Variants of a minibinder against a cupin protein

The target is a cupin type-2 domain-containing protein, from a family built around a small β-barrel.

Target sequence: MSTSITNDFETRRYRLADVAKKGDVATRTPIYSTDSTSGVVWVLKPGQEIKPHGHAKADDIWICIQGEGVFYPTPNEQRPITKGDIIVSAKGMCHGMKNTGTEDFIFVGILAPVPADYFPIEG

Starting binder, 90 residues: QTLVEIARTNSPAGFRVRQAVYEVIERKLIFLQQRYEKLEFQGKLSREELEFHLGKVEEYISIAEGYALGDMLIDQLKQFRKEVREALAQ

This is the structural model for those sequences.
Amino acid sequence: MSTSITNDFETRRYRLADVAKKGDVATRTPIYSTDSTSGVVWVLKPGQEIKPHGHAKADDIWICIQGEGVFYPTPNEQRPITKGDIIVSAKGMCHGMKNTGTEDFIFVGILAPVPADYFPIEG
Amino acid sequence: QTLVEIARTNSPAGFRVRQAVYEVIERKLIFLQQRYEKLEFQGKLSREELEFHLGKVEEYISIAEGYALGDMLIDQLKQFRKEVREALAQ
């Protein structure tokens, strides 16, 4: 998949307010893609969830921008997470979350490398 | 046995096919969304462009459902389809 990132600085700059979208489910919106990595923004309204899953060939780095919730380090465990947390899910590690707060939960997710080989994880 | 038939089995081969097709469809969705966002920012989302994006995302949904790629990707595909449909309804 080709990217539009060039040496022109403006092709390299993104603003989360322009990119982030929300909807009826936890909503992922792409920020960028290169041959090596990809970045997305996730927005979860209160109560929305990303179910436990993993990536067999990639690390998934979550940078929490806004809100409060619980993270799933396993399908049967919940740990509080909030704005300012950086969560690294190395290859094959379970990750997911639920927005348990009262405002939208927003995080940037970076997959490195791509492709990531997604798989669901059942408890 | 077709790749779709293999993908729908509860087997290591089925799992590998689902993973491979998942990555292809996920990358196609990301590219399609980025194209949409660029055109939207430029004020260039004509009816023709909206119909193009709708046709593509419907094709990706059909593939994702046929290969049983799971709810997470299918939910993201359908959320994007909803966005395009709402823009067409304007």

The site takes in the target's strand from T27 to S33, the preceding loop with K21 and D24, the aromatic residues W42 and H53, and the stretch from V114 to F119. The binder meets it with helices 2 and 4. Each mutant is made from, and compared with, the best sequence so far, called the working design. All structures and outcomes here are computed predictions, untested by experiment.

1. Q34→L replaces a helix 2 glutamine that rests against target P30. Set against the starting sequence, this mutant is predicted to be a far stronger binder. Leucine keeps that contact and reaches target Y32, while binder F31 picks up target S33 and binder Q79 picks up target V25. A nonpolar side chain probably suits the proline and tyrosine rings better than an amide does. This becomes the working design.

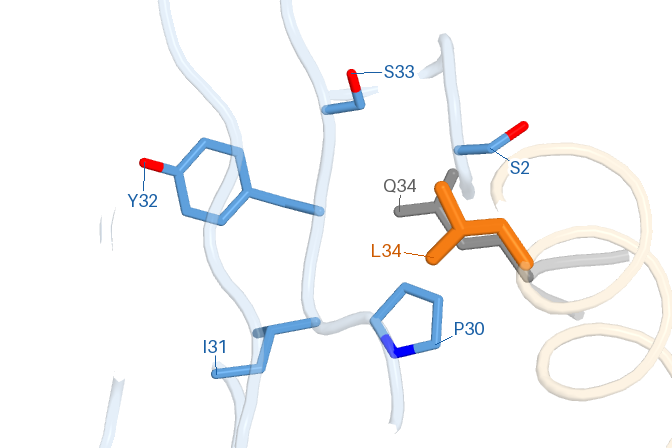
Q34→L beside target P30, Y32 and S33, with the old side chain gray, the new one orange and target residues blue. Throughout, dashed lines are the polar contacts of just the one model drawn; the text follows the consensus of the predictions, so the two can differ.

2. F15→L changes a helix 2 ring that lies against target F119. The prediction reads as roughly affinity-neutral. Leucine finds no lasting partner, although binder L34 now touches target I31. The aromatic contact seems dispensable.

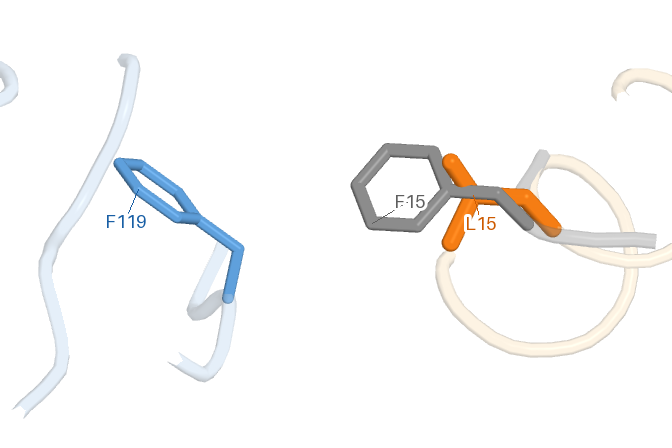
F15→L near target F119.

3. R27→E reverses a charge on helix 2 that has no persistent target contact. The mutant is expected to bind much as the working design does. Glutamate is equally unengaged, which probably explains the indifference.

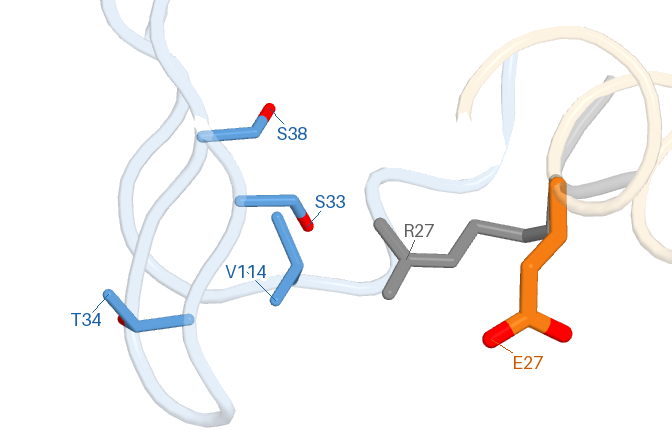
R27→E with target S33, T34, S38 and V114.

4. Q19→H alters a helix 2 residue that grazes target D117, Y118 and F119. It is modelled as essentially binding-neutral. Histidine lies against target D117 and hydrogen-bonds to it, while binder E23 and F41 gain contact with target D117 and D18, respectively. Why these additions bring no benefit is unclear.

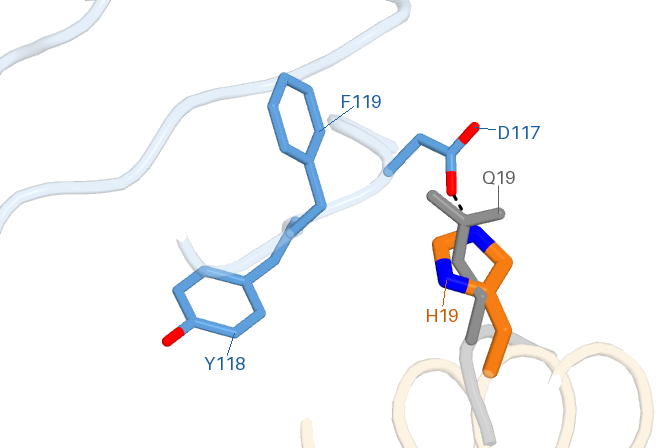
Q19→H alongside target D117, Y118 and F119.

5. F31→K puts a charge in place of a helix 2 ring touching target S2, T3 and S33. Predicted affinity is largely unaltered. Lysine only brushes target S2, and binder Q79 loses target V25, so these contacts appear to contribute little.

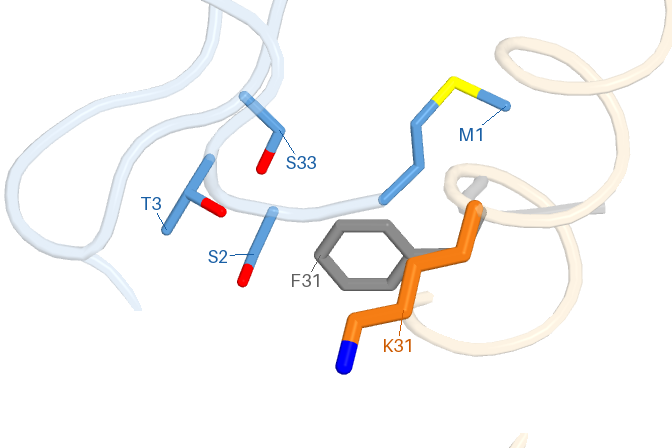
F31→K with target M1, S2, T3 and S33.

6. M72→Y changes a helix 4 methionine lying against target H53 and Y118. This mutant is computed to bind about as well as the working design. Tyrosine keeps both neighbours and adds target W42, suggesting room for a ring but little reward for one.

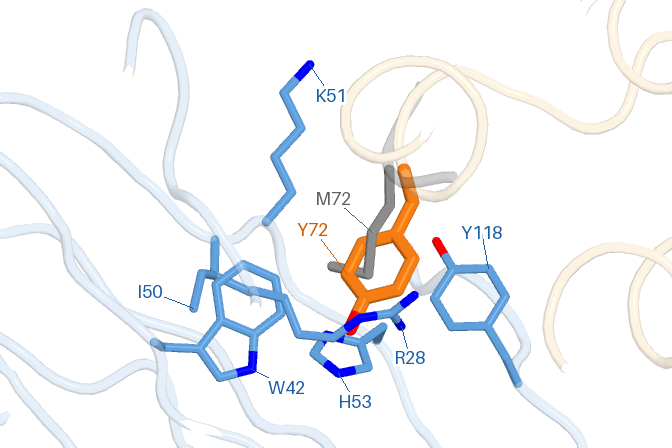
M72→Y among target W42, H53 and Y118.

7. Q76→L replaces a helix 4 glutamine that hydrogen-bonds to the target backbone at A26 and R28 and leans on target R28 and W42. The mutation is predicted to reduce affinity. Leucine preserves the packing but cannot make the hydrogen bonds, the likely cause of the loss. Nearby, binder M72 trades target H53 for W42, and binder D75 and K82 lose their packing against target V25 and D24. Glutamine stays.

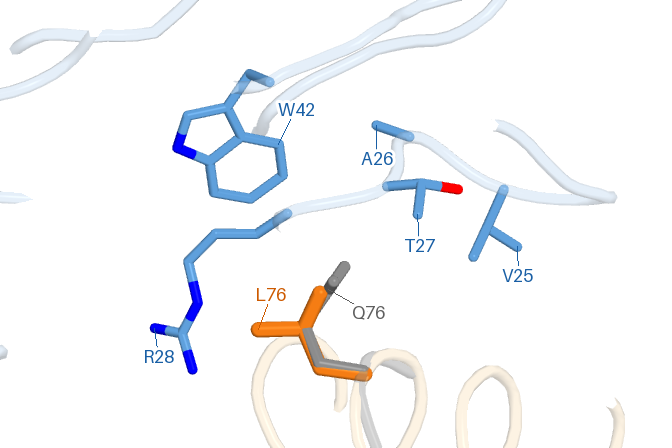
Q76→L beside target A26, R28 and W42.

8. Q19→V returns to the glutamine skimming target D117, Y118 and F119. The mutant is expected to bind about as avidly as the working design. Valine just reaches target D117 and Y118, while binder Q79 and K82 ease away from target T27 and D24. Position 19 looks peripheral.

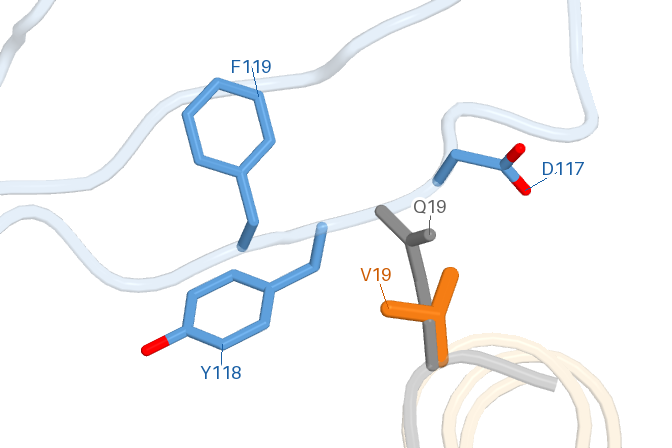
Q19→V near target D117, Y118 and F119.

9. E37→K reverses a helix 2 charge in glancing contact with target V19, K21, T29 and P30. The change is close to binding-neutral in the prediction. Lysine hydrogen-bonds to the backbone of target D18 but approaches the like charge of target K21; the effects may cancel, or both may be small.

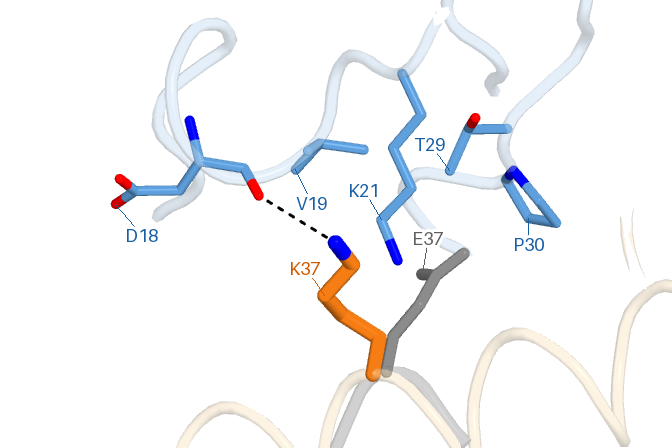
E37→K with target D18, K21 and P30.

10. M72→Q puts an amide where methionine meets target H53 and Y118. Computed affinity stays about level. Glutamine retains only target Y118, and binder Q79 loses target T27. Taken with the tyrosine mutant, this suggests a permissive position.

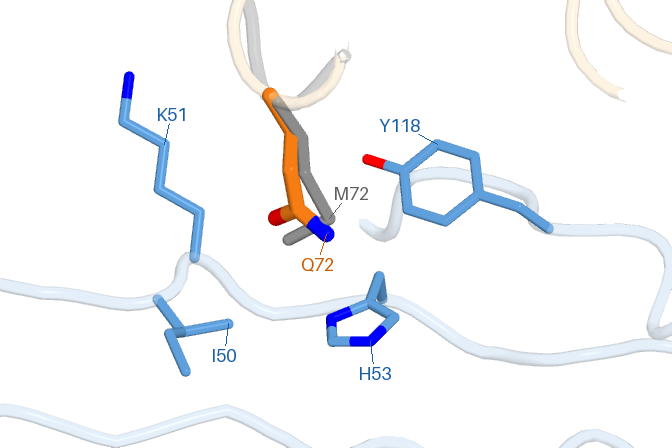
M72→Q beside target H53 and Y118.

11. F31→T shortens the side chain resting on target S2, T3 and S33. Against the working design, it is predicted to be a roughly equivalent binder. Threonine holds no stable contact, again implying that the ring matters little.

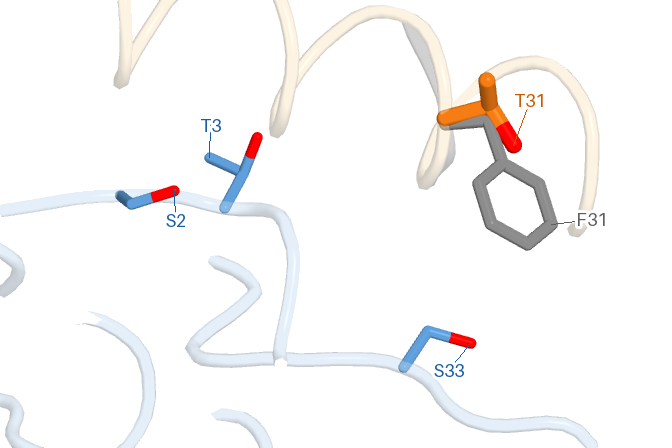
F31→T near target S2, T3 and S33.

12. E26→K reverses the helix 2 glutamate that lies against target R28 and forms a salt bridge with it. The predicted effect is a large reduction in affinity. The binder can no longer be placed reliably, so new contacts cannot be described. Most likely, turning attraction to the arginine into repulsion disrupts the interface. The mutation is dropped.

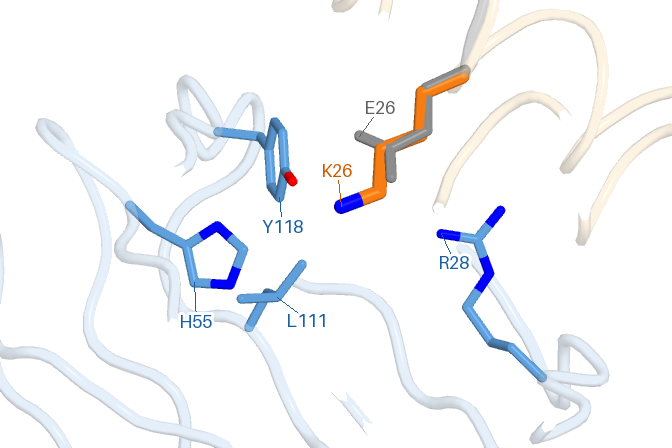
E26→K laid onto the earlier design's pose, with target R28, H55, L111 and Y118.

13. K82→R changes a helix 4 lysine that touches and ion-pairs with target D24. This mutant is expected to bind much like the working design. Arginine makes the same interactions, so either cation seems to serve.

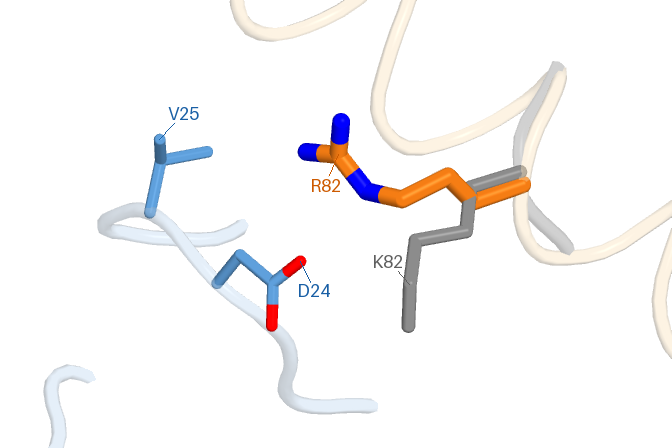
K82→R beside target D24 and V25.

14. E26→D removes a methylene from the glutamate paired with target R28. It is a predicted gain for binding. Aspartate keeps the salt bridge without packing against the arginine, which binder I30 now does; binder Q79 loses target T27. The shorter acid may preserve the attraction while letting the arginine settle against the isoleucine. The working design now carries Q34→L and E26→D.

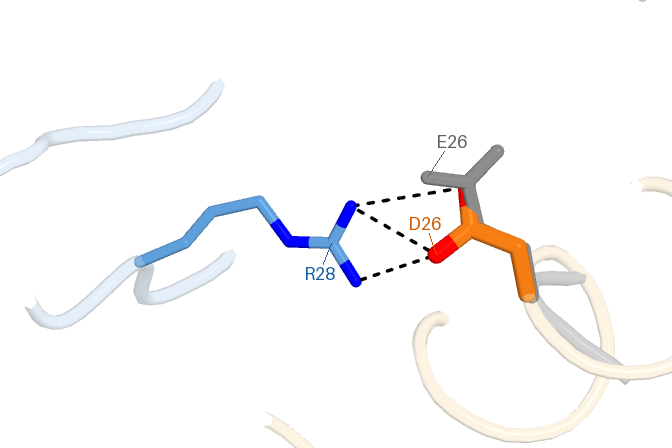
E26→D with target R28.

15. G70→P stiffens a binder loop at a glycine with no regular target partner. Modelled affinity is little changed. Proline meets target Y118 and P120, and binder F31 touches target T3, but these contacts may be too peripheral to matter.

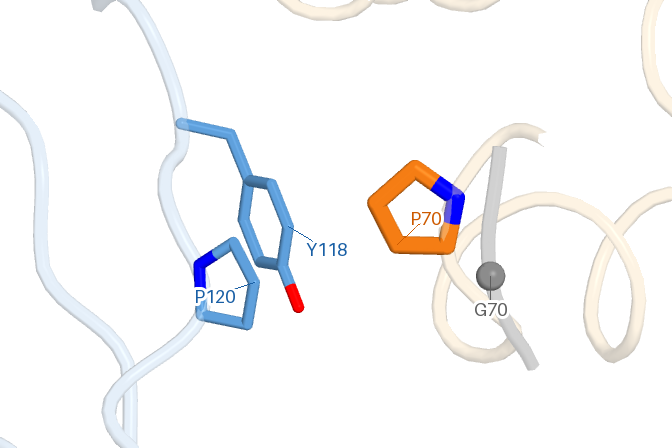
G70→P near target Y118 and P120.

16. L29→F enlarges a helix 2 residue that grazes target R28. The mutant is predicted to be on a par with the working design. The ring likewise only skims the arginine, so its bulk probably goes unused, though binder F31 gains target S2.

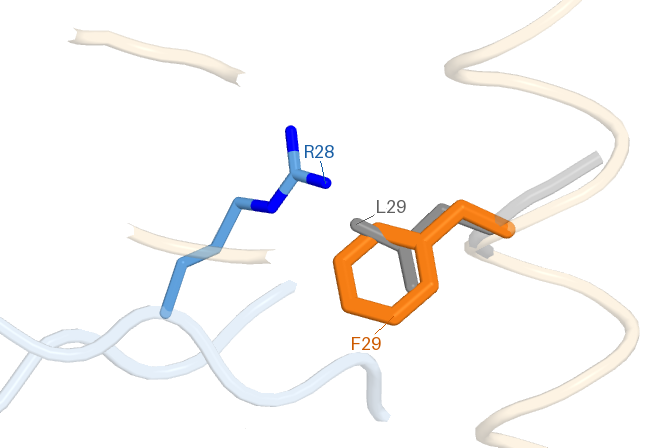
L29→F beside target R28.

17. E37→N neutralizes a glutamate that now rests against target P30. The computed effect is approximately affinity-neutral. Asparagine instead hydrogen-bonds to target K21, and binder R35 reaches target M1. As with lysine, the charge at this position seems unimportant.

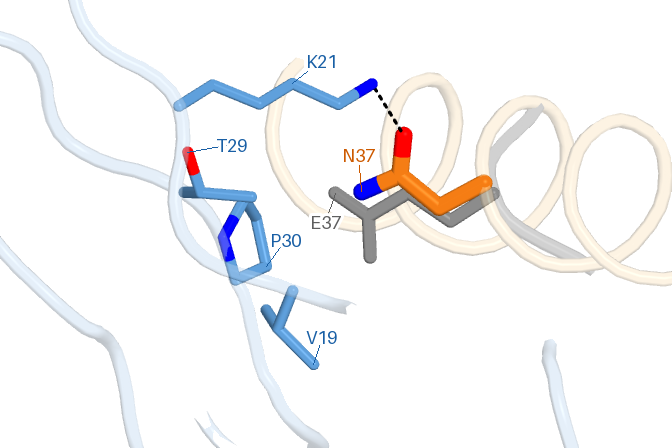
E37→N with target V19, K21, T29 and P30.

18. Q79→E adds charge to a helix 4 residue that touches target G23 and hydrogen-bonds to the backbone of target D24. The mutant is expected to bind about as tightly as the working design. Glutamate keeps these interactions and also lies against target D24 and V25, while binder Q76 gains packing with target R28. Repulsion from the aspartate may offset the closer fit. Glutamine is retained.

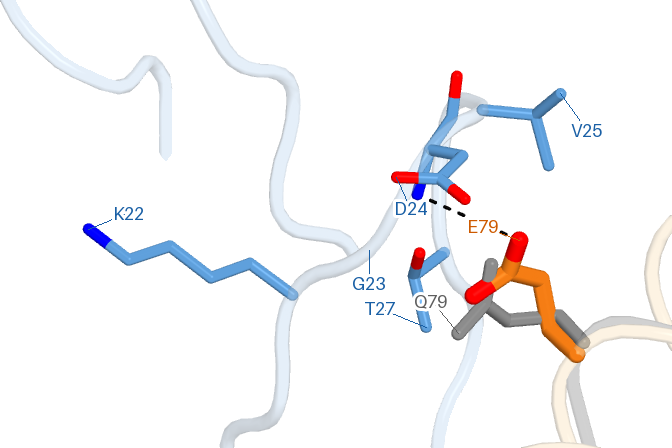
Q79→E alongside target G23, D24 and V25.

The best design carries just Q34→L and E26→D. It is predicted to bind far better than the start, and its interface is modelled with confidence.

Final sequence: QTLVEIARTNSPAGFRVRQAVYEVIDRKLIFLQLRYEKLEFQGKLSREELEFHLGKVEEYISIAEGYALGDMLIDQLKQFRKEVREALAQ

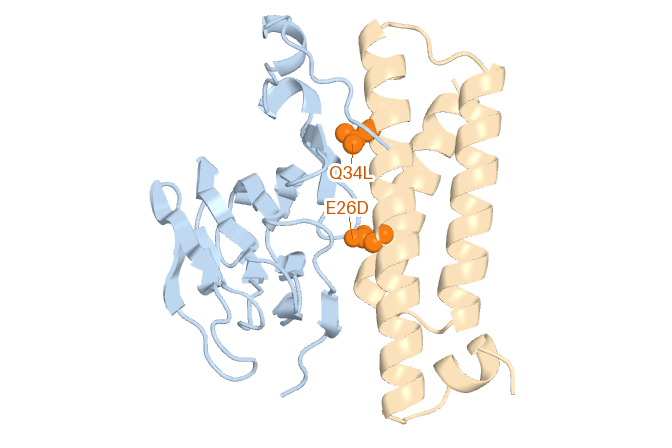
The final complex, with the target pale blue, the binder pale orange and side chains that differ from the start as orange spheres.

The predictions favor a binder anchored on the target strand around R28 and P30. Binder position 26 needs an acid facing target R28, preferably the shorter aspartate. Position 34 does better with nonpolar leucine against target P30 and Y32, and position 76 with a glutamine that can hydrogen-bond to the target backbone at A26 and R28. Binder positions 15, 19, 27, 29, 31, 37, 70, 72, 79 and 82 each tolerate the substitutions tried, and extra contacts there bring no clear predicted gain. The changes to avoid are a nonpolar replacement for the amide at 76 and, above all, a positive charge at 26.